# Nanobody design against a Streptosporangiaceae head-tail adaptor protein

Target sequence: MSAFLPTATVAVLRGETTDEYGDLTDSDTPVRGGVPISLIEREQRVFVAAENRYTIVRYIAGRVRPHADIREQDRLRDEATGSIYLVEAVSRPQSPIGRADVRLVLRRVGT

Starting nanobody, numbered sequentially along the chain: QVQLQESGGGLVQAGGSLRLSCAASGSTSFFFLMGWYRQAPGKEREQVAGIILLSIKSYADSVKGRFTISRDNDTVYLQMNSLKPEDTAVYYCAATSNPFDADPNEPQYWGQGTQVTVSS

Modelled complex:
């Protein structure tokens, strides 16, 4: 099992609430805080066949402990910087000696 | 063994709507790219809509404003509104896994296709 070396601590934001105009907006009340996470930033050129061109996709590869209960579409707020990351994907690889760390595909979004 | 299965095709009158679905099975990896392609008789296959990760969407000009791609995990959808006879084609679901080692510019996996026929 690879060593877990967190680089940040995040609050987990989940779900929607109603703004002052009655429209749905994302909730800013954390369902949980203090979640250790390892973050590695990546850029990748991706061919977009529908538009016949390349685009640059920026995302973050994340890793959390198996019991962190991070779900797709969660927003993770870095507790030190306020940066917000959208959880695009969650992958739970198998481990022969127990539950492996959960891998995340993240995208930085607005503060 | 990854398998992609399209559903929701059929015959519809011009101006009508259809919703295509594609369910993936046999994968233990996240699909970095998913998309919809179509091929009309005598024409080359073209991508009509694509989705990168879960949220970065793209569309061919010929379908913008009428078609909407969406995704729920390993299932991808294509909502097709205001259908025209020129939308008649076999529609294929495609997916590419492993964003770190694979060429994301060529789909790794294809469905068998579902026929969409739009009559006047």
């Amino acid at each position: 099992m690879s060593a877990f070396l967190p680089t940040a601590t995040v609050a987990v934001l989940r779900g929607e609430t109603t703004d002052e105009y009655g429209d749905l907006t994302d909730s800013d009340t954390p369902v949980r805080g203090g979640v250790p996470i390892s973050l590695i930033e990546r850029e990748q050129r991706v061919f977009v066949a529908a538009e016949n061109r390349y685009t640059i996709v920026r995302y973050i590869a994340g890793r959390v402990r198996p019991h962190a209960d991070i779900r797709e579409q969660d927003r993770l707020r870095d507790e030190a910087t306020g940066s917000i990351y959208l959880v695009e994907a969650v992958s739970r690889p198998q481990s022969p000696i127990g539950r492996a760390d959960v891998r995340l595909v993240l995208r930085r979004v607005g503060t | 063994q990854v398998q992609l299965q399209e559903s929701g095709g059929g015959l519809v009158q011009a101006g009508g709507s259809l919703r295509l679905s594609c369910a993936a099975s046999g994968s233990t990896s996240f699909f970095f790219l998913m998309g919809w392609y179509r091929q009309a008789p005598g024409k080359e296959r073209e991508q009509v809509a694509g989705i990168i990760l879960l949220s970065i969407k793209s569309y061919a000009d010929s379908v913008k404003g009428r078609f909407t791609i969406s995704r729920d995990n390993d299932t991808v959808y294509l909502q097709m509104n205001s259908l025209k006879p020129e939308d008649t084609a076999v529609y294929y679901c495609a997916a590419t896994s492993n964003p770190f080692d694979a060429d994301p510019n060529e789909p790794q996996y294809w469905g068998q296709g579902t026929q969409v026929t739009v009559s006047s």

All structures and changes in binding were computed, and none was checked by experiment.

## Round 1

The starting nanobody, the first reference, received arginine in place of Leu54 (CDR2) and serine in place of Pro99 (CDR3). The reference had no reliable docking position, so its contacts were unknown. The variant was predicted to bind about as strongly, and the reference stayed. The variant's placement was also uncertain.

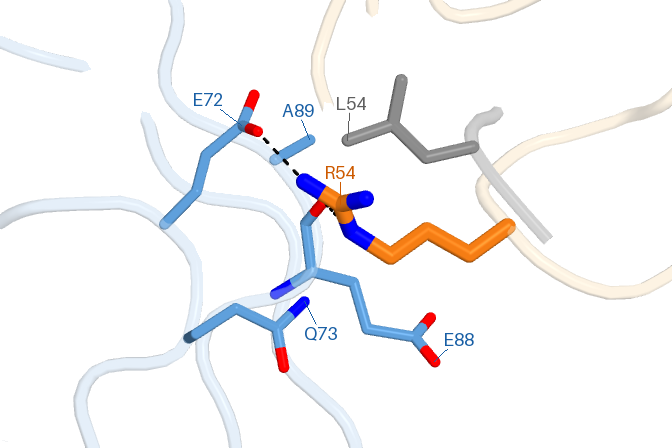
Arginine in place of Leu54 with target Glu72, Gln73, Glu88 and Ala89 (old side chain gray, new orange, target blue). Dashes in these pictures mark polar contacts in a single prediction; the text follows the consensus of the predictions, so the two can differ.

## Round 2

Aspartate went in place of Phe30 and leucine in place of Phe32, both in CDR1, with valine in place of Ile52 in CDR2. The reference was predicted to remain the better binder. Each substitution removed hydrophobic bulk, but neither model was dependable enough to show whether that mattered.

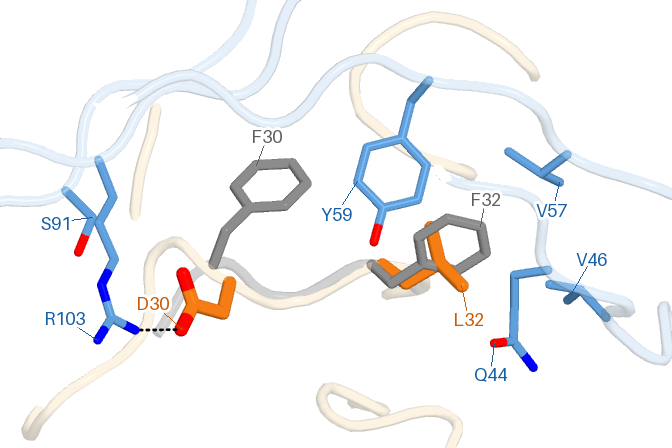
Aspartate at 30 and leucine at 32 with target Val46, Tyr59 and Ser91, the old binder overlaid on the new pose.

## Round 3

The binder took lysine in place of Phe32 and tyrosine in place of Ile52. Following these substitutions, predicted binding was reduced, and both were dropped. Docking remained unresolved and offered no explanation.

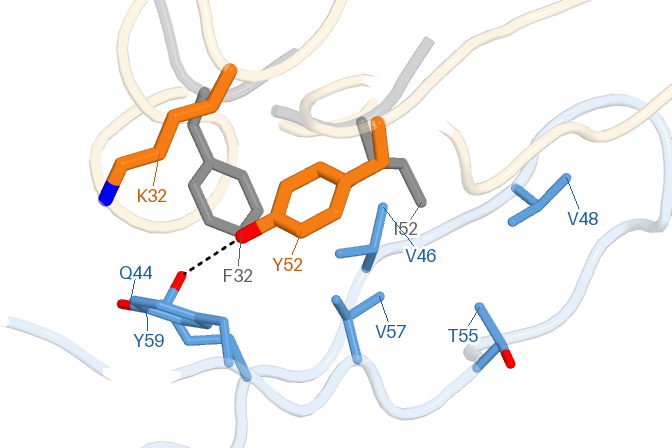
Tyrosine at 52 and lysine at 32 with target Val46, Val57 and Tyr59.

## Round 4

Glycine came in place of Ser58 (CDR2) and asparagine in place of Pro99. This variant was predicted to bind less strongly and was set aside. Both substitutions could loosen the backbone, though there was still no trustworthy complex to test that against.

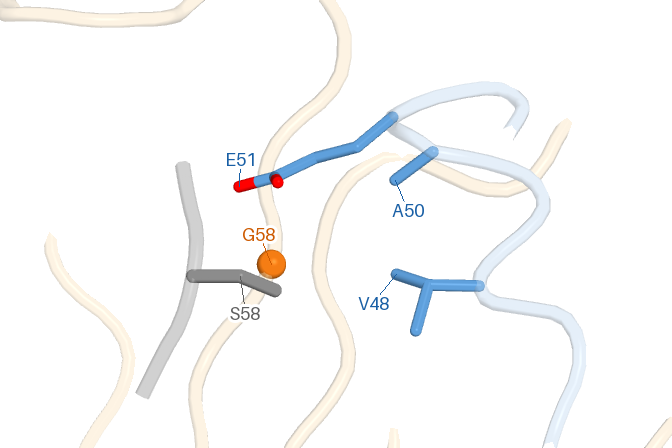
Glycine in place of Ser58 with target Val48, Ala50 and Glu51.

## Round 5

Arginine went in place of Ser55 (CDR2) and glycine in place of Ala102 (CDR3), neither of which had known contacts. The variant was predicted to outperform the reference and replaced it.

A defined complex emerged. Arg55 formed a salt bridge with target Glu88 and a hydrogen bond to the backbone of target Arg58, while resting against target Arg107 despite their like charges. Gly102 made no lasting contact. Arginine's long reach and multiple hydrogen-bond donors plausibly anchored the loop, although the two substitutions were not separated.

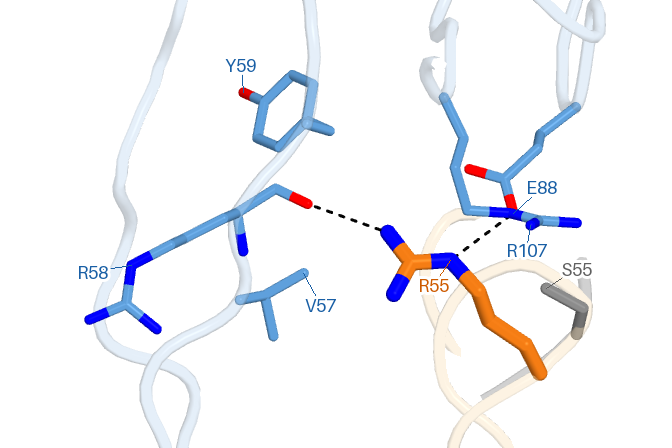
Arginine in place of Ser55 with target Arg58, Glu88 and Arg107.

## Round 6

The substitutions were proline in place of Phe30, isoleucine in place of Leu53 and glutamine in place of Leu54. Phe30 had lain against target Ala89, Leu53 against target Val57 and Val105, and Leu54 against target Glu88. Modelled binding was reduced, so the reference stood.

Pro30 and Gln54 only grazed the target, while Ile53 met target Val57 and Glu88. Binder Phe32 and Leu33 also left target Val46. The lost hydrophobic packing probably outweighed new contacts in CDR3.

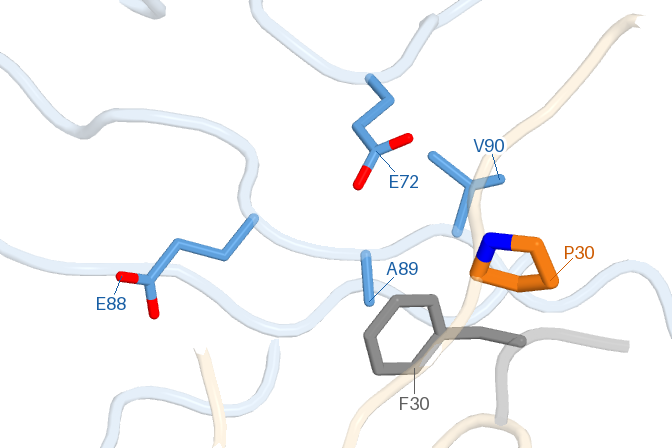
Proline in place of Phe30 with target Glu72, Ala89 and Val90.

## Round 7

This round put tryptophan in place of Thr28, leucine in place of Ser29, methionine in place of Phe32 and glycine in place of Arg55. Thr28 had shared a backbone hydrogen bond with target Arg92, Ser29 had brushed target Ser91, Phe32 had covered target Val46 and Tyr59, and Arg55 had held the salt bridge. The variant was expected to bind less strongly and was discarded.

The nanobody shifted. Met32 still reached target Tyr59, but Trp28 only skimmed target Ser91, and Leu29 and Gly55 had no stable partners. Losing polar anchors in both CDR1 and CDR2 was a likely cause.

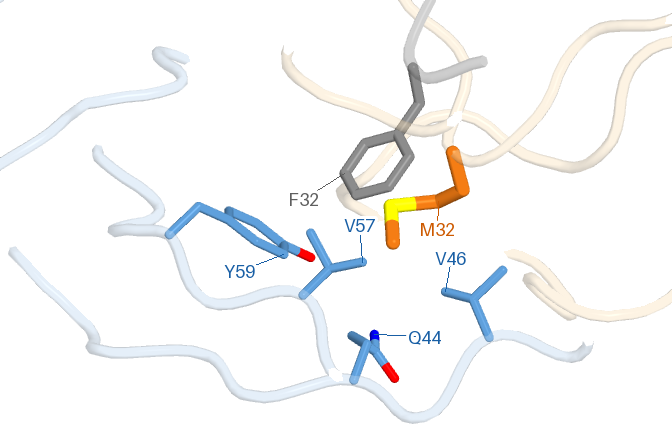
Methionine in place of Phe32 with target Gln44, Val57 and Tyr59.

## Round 8

Lysine went in place of Arg55, the partner of target Glu88, and tryptophan in place of Phe100, which had rested on target Gln44 and Val46. The reference was predicted to remain by far the better binder.

The variant could not be docked reliably. Lysine kept the charge but lacked arginine's broad hydrogen-bonding group, and the larger ring at 100 may not have fitted. Either could have been responsible.

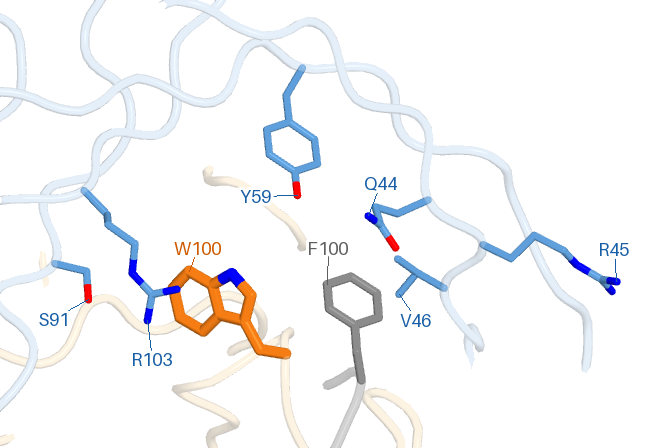
Tryptophan in place of Phe100 with target Gln44 and Val46, the variant overlaid on the earlier pose.

## Round 9

The binder received aspartate in place of Thr28, whose backbone had bonded to target Arg92, and histidine in place of Asn105 (CDR3), which had touched target Phe47. Predicted binding was enhanced, and this became the reference.

Asp28 lay against target Gln94 and hydrogen-bonded to it, while His105 kept the contact with target Phe47. A carboxylate suits glutamine's amide and a ring suits phenylalanine, so both may have helped.

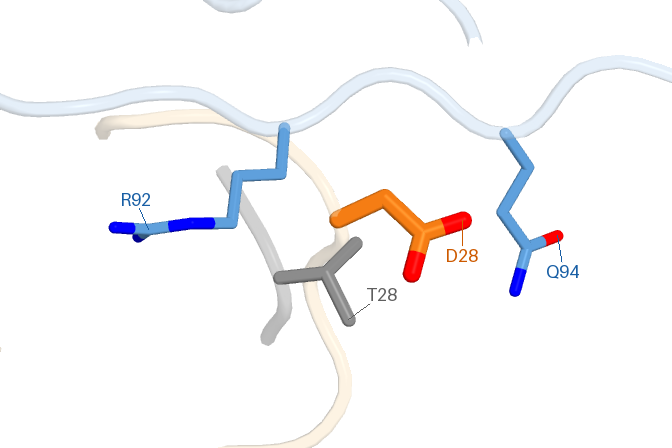
Aspartate in place of Thr28 with target Arg92 and Gln94.

## Round 10

Tyrosine went in place of Ser29, arginine in place of Leu33, isoleucine in place of Leu53 and threonine in place of Ser97. Ser29 had grazed target Ser91, Leu33 had met target Val46, Leu53 had met target Val105, and Ser97 had no regular partner. The variant was predicted to bind more strongly and became the reference.

Tyr29 settled against target Ser91 and Pro93, Arg33 hydrogen-bonded to the backbone of target Phe47, and Ile53 spanned target Tyr59, Glu88 and Val105. Thr97 stayed unengaged. The backbone of binder Phe30 bonded to target Ser91, while Asp28 lost its bond to target Gln94. Broader coverage likely explained the gain, though Ile53 had also appeared in round 6's rejected variant.

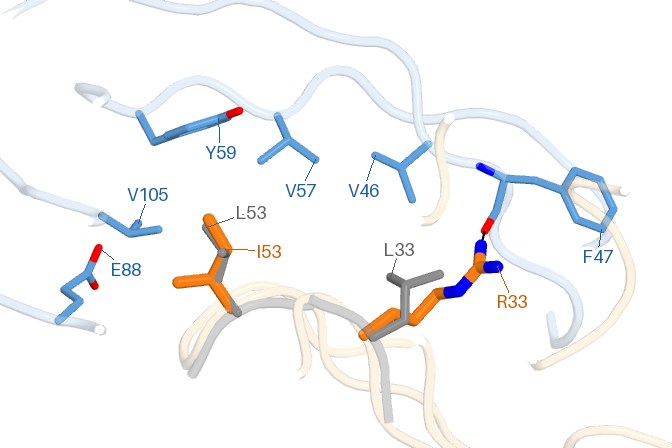
Isoleucine at 53 and arginine at 33 with target Phe47, Tyr59, Glu88 and Val105.

## Round 11

This variant carried tyrosine in place of both Arg33 and Arg55, phenylalanine in place of Ser58 and isoleucine in place of His105. The arginines had bonded to the target backbone, with Arg55 also bridging to target Glu88. Ser58 had touched target Glu51, and His105 target Phe47. The reference was predicted to remain much the better binder.

The binder moved: Tyr33 disengaged, Tyr55 scarcely reached target Glu88, and binder residues 28 and 29 lost their hold. Phe58 spread over target Val48, Ala50 and Glu51, and Ile105 met target Val46, but this packing apparently could not replace the arginines' bonds.

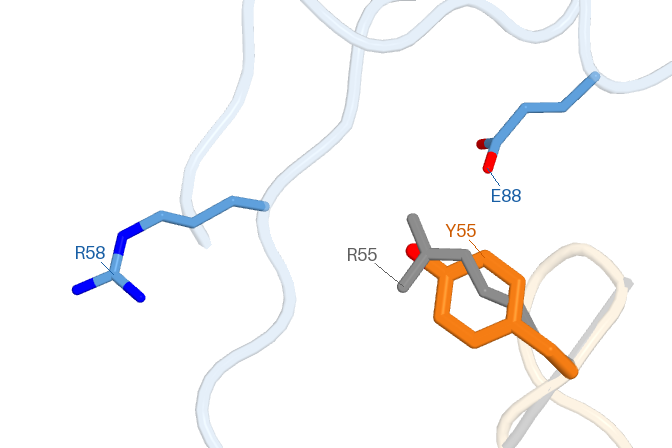
Tyrosine in place of Arg55 with target Arg58 and Glu88, the old binder overlaid on the new pose.

## Round 12

Phenylalanine came in place of Tyr29, serine in place of Ile53 and glutamate in place of His105. Tyr29 had covered target Ser91 and Pro93, Ile53 target Tyr59, Glu88 and Val105, and His105 target Phe47. Predicted binding was sharply reduced, and the reference stayed.

No credible complex formed. Small, polar serine seemed a poor match for the largely hydrophobic site at 53, as did glutamate for the target's aromatic ring.

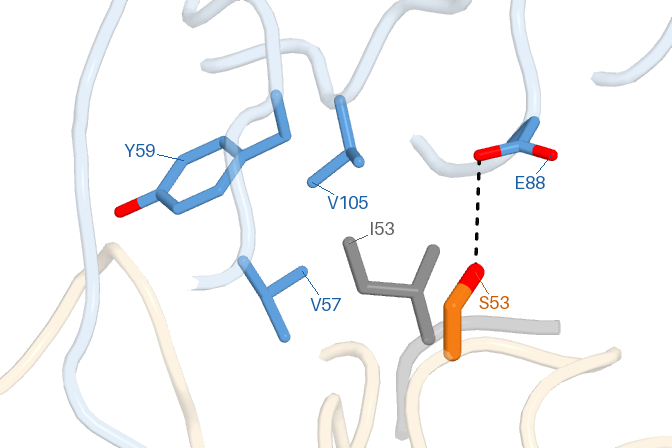
Serine in place of Ile53 with target Tyr59, Glu88 and Val105.

## Round 13

Lysine went in place of Tyr29, the ring over target Ser91 and Pro93, and histidine in place of Ser58, beside target Glu51. The variant was computed to bind far less strongly and was dropped.

His58 added a contact with target Val48, but Lys29 merely brushed target Ser91, and Asp28 lost its backbone bond to target Arg92. Flexible lysine may have failed to hold this end of CDR1 against the target's proline.

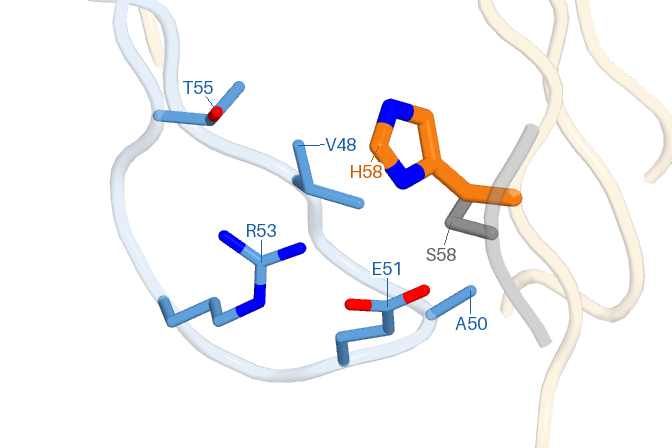
Histidine in place of Ser58 with target Val48, Ala50 and Glu51.

## Round 14

The substitutions were asparagine in place of Phe32, valine in place of Arg55 and methionine in place of Phe100. Phe32 had rested on target Tyr59, Arg55 had paired with target Glu88, and Phe100 had touched target Gln44. The reference was predicted to stay far ahead.

The variant's placement was uncertain. Valine could not form the salt bridge and asparagine offered little hydrophobic surface, so two supports were probably lost together.

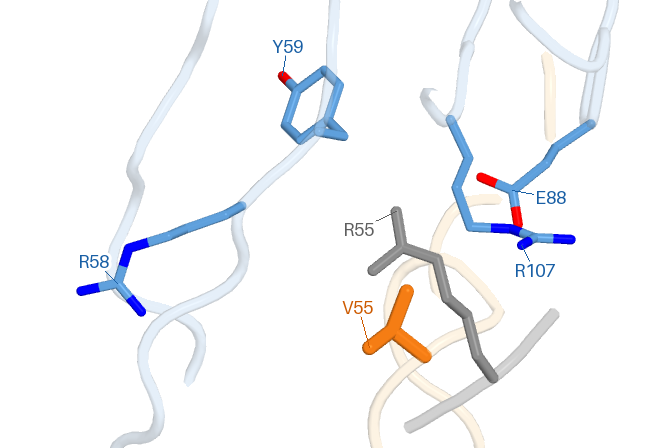
Valine in place of Arg55 with target Arg58, Glu88 and Arg107, the variant overlaid on the earlier pose.

## Round 15

Tryptophan went in place of Phe32, which had lain against target Tyr59. Aspartate went in place of the binder's own Tyr59, whose backbone had bonded to target Glu51. Modelled binding was greatly reduced, leaving the reference unchanged.

No dependable docking was found. Tryptophan may have been too large, or aspartate may have been repelled by target Glu51.

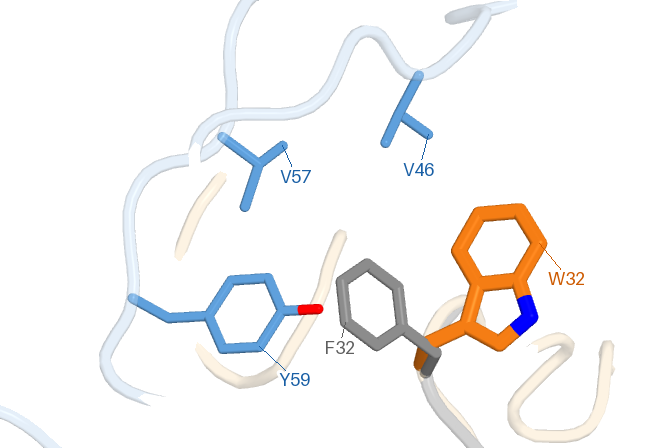
Tryptophan in place of Phe32 with target Val46, Val57 and Tyr59, the variant overlaid on the earlier pose.

## Round 16

CDR3 received leucine in place of Pro99, serine in place of Phe100 and leucine in place of Asp103. Only Phe100 had made a consistent contact, with target Gln44. The variant was expected to bind more strongly and became the reference.

Leu99 nestled among target Gln44, Val46, Val57 and Tyr59, while Ser100 was free and Leu103 just reached target Phe47. Binder Gly102 gained backbone hydrogen bonds to target Arg45 and Tyr54, and Phe32 reached target Val105. Some packing was lost, including that of His105 against target Phe47. The substitutions together seemed to reseat the loop, with leucine filling a mostly hydrophobic patch.

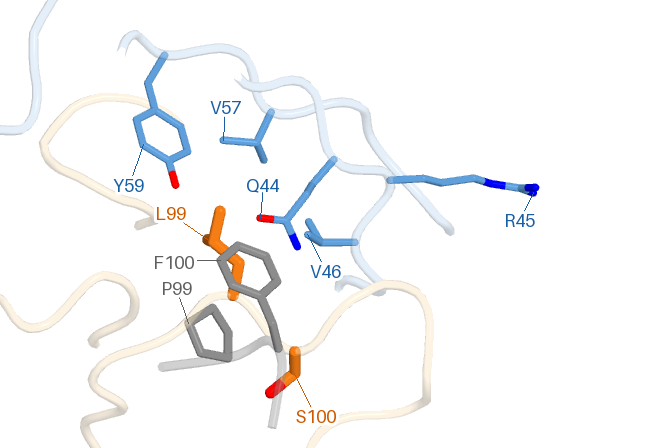
Leucine at 99 and serine at 100 with target Gln44, Val46, Val57 and Tyr59.

## Round 17

Asparagine came in place of Asp28, backbone-bonded to target Arg92, and tyrosine in place of Phe30, which had rested on target Ala89 and bonded to target Ser91. The reference was predicted to remain much the better binder.

Asn28 kept its bond and touched target Gln94. Tyr30 met target Ala89 and Val105 but lost the Ser91 bond. In CDR3, Leu99 left target Val57 and Gly102 lost its bond to target Arg45, suggesting that the disturbance spread across the interface.

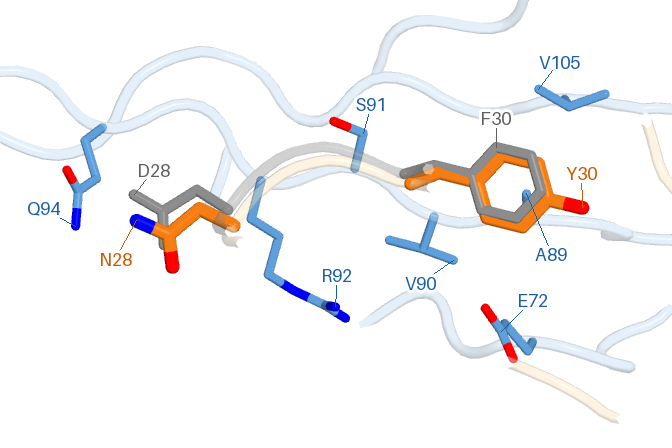
Tyrosine at 30 and asparagine at 28 with target Ala89, Ser91, Arg92 and Gln94.

## Round 18

Tyrosine in place of Phe30 was combined with leucine in place of Ile53 and phenylalanine in place of Ile56. Phe30 had engaged target Ala89 and Ser91, Ile53 target Tyr59, Glu88 and Val105, and Ile56 target Val57. Predicted binding was reduced, and the reference held.

Tyr30 kept its contacts, Leu53 retained only target Val105, and Phe56 moved to target Val48 and Thr55. The CDR3 losses of round 17 recurred, which cast suspicion on the shared Tyr30 without isolating it.

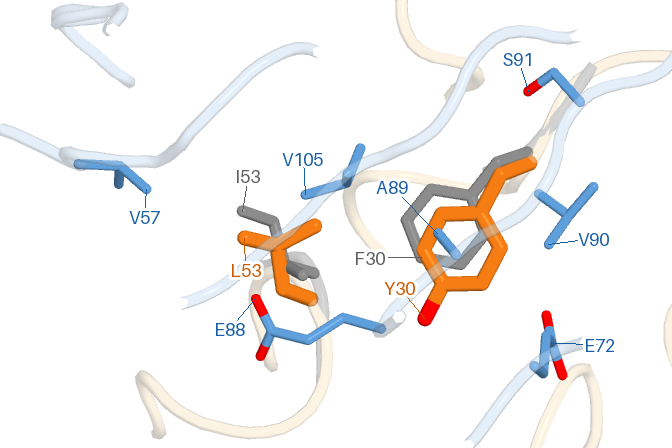
Tyrosine at 30 and leucine at 53 with target Ala89, Ser91 and Val105.

## Round 19

Threonine went in place of Phe32, tryptophan in place of Arg33 and tyrosine in place of Leu103. Phe32 had covered target Tyr59 and Val105, Arg33 had bonded to the backbone of target Phe47, and Leu103 had grazed that residue. The variant was predicted to bind far less strongly and was discarded.

It had no reliable docking position, plausibly because neighbouring hydrophobic and polar supports were removed at once.

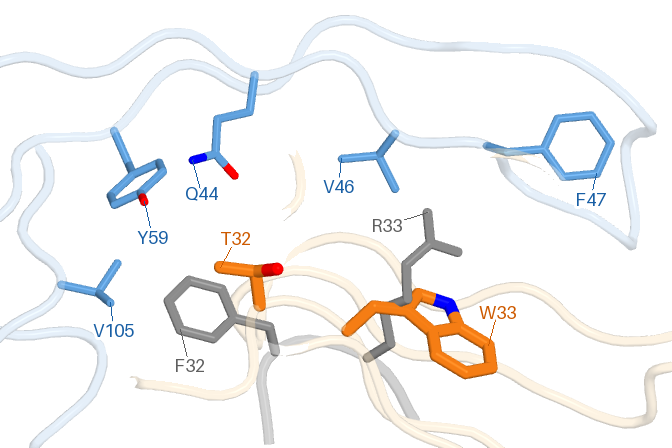
Threonine at 32 and tryptophan at 33 with target Phe47, Tyr59 and Val105.

## The final design and what the target favors

The best design came from round 16 and carried the substitutions of rounds 5, 9, 10 and 16. It was predicted to bind far better than the start, with a confidently modelled interface.

Final sequence: QVQLQESGGGLVQAGGSLRLSCAASGSDYFFFRMGWYRQAPGKEREQVAGIIILRIKSYADSVKGRFTISRDNDTVYLQMNSLKPEDTAVYYCAATTNLSDGLPHEPQYWGQGTQVTVSS

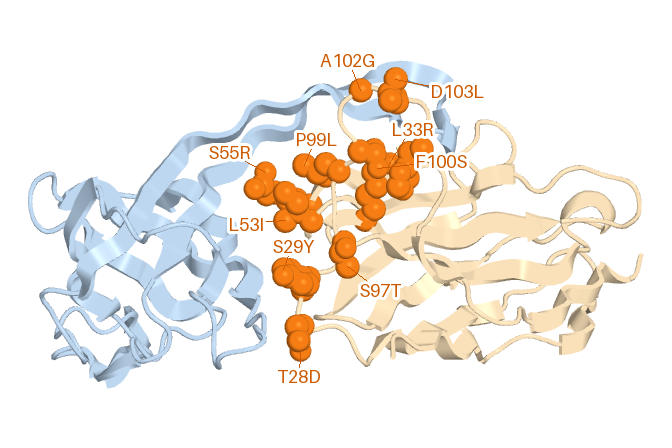
The final complex, with the target pale blue, the binder pale orange and side chains changed from the start as orange spheres.

The predictions favored hydrophobic cover over the target's strands. Binder Leu99, Ile52 and Ile56 gathered around target Val57, Phe32 and Ile53 covered target Tyr59 and Val105, and Phe30 and Tyr29 laid rings against target Ala89 and Pro93.

Polar anchors surrounded this core. Binder Arg55 paired with target Glu88, and Arg33 bonded to the backbone of target Phe47. The binder's backbone at Asp28, Phe30, Tyr59 and Gly102 bonded to target Arg92, Ser91, Glu51 and Arg45 respectively, and framework Gln47 bonded to target Ala50.

Since substitutions always came in groups, single-position preferences remain inferences. The predictions favored keeping arginine at binder positions 33 and 55, phenylalanine at 30 and 32, tyrosine at 29, and aliphatic side chains at 53 and 99, while 100 tolerated a small residue. They argued against replacing Arg55, even with lysine, against changing the ring at 30 or 32, and against putting small polar residues into the hydrophobic core.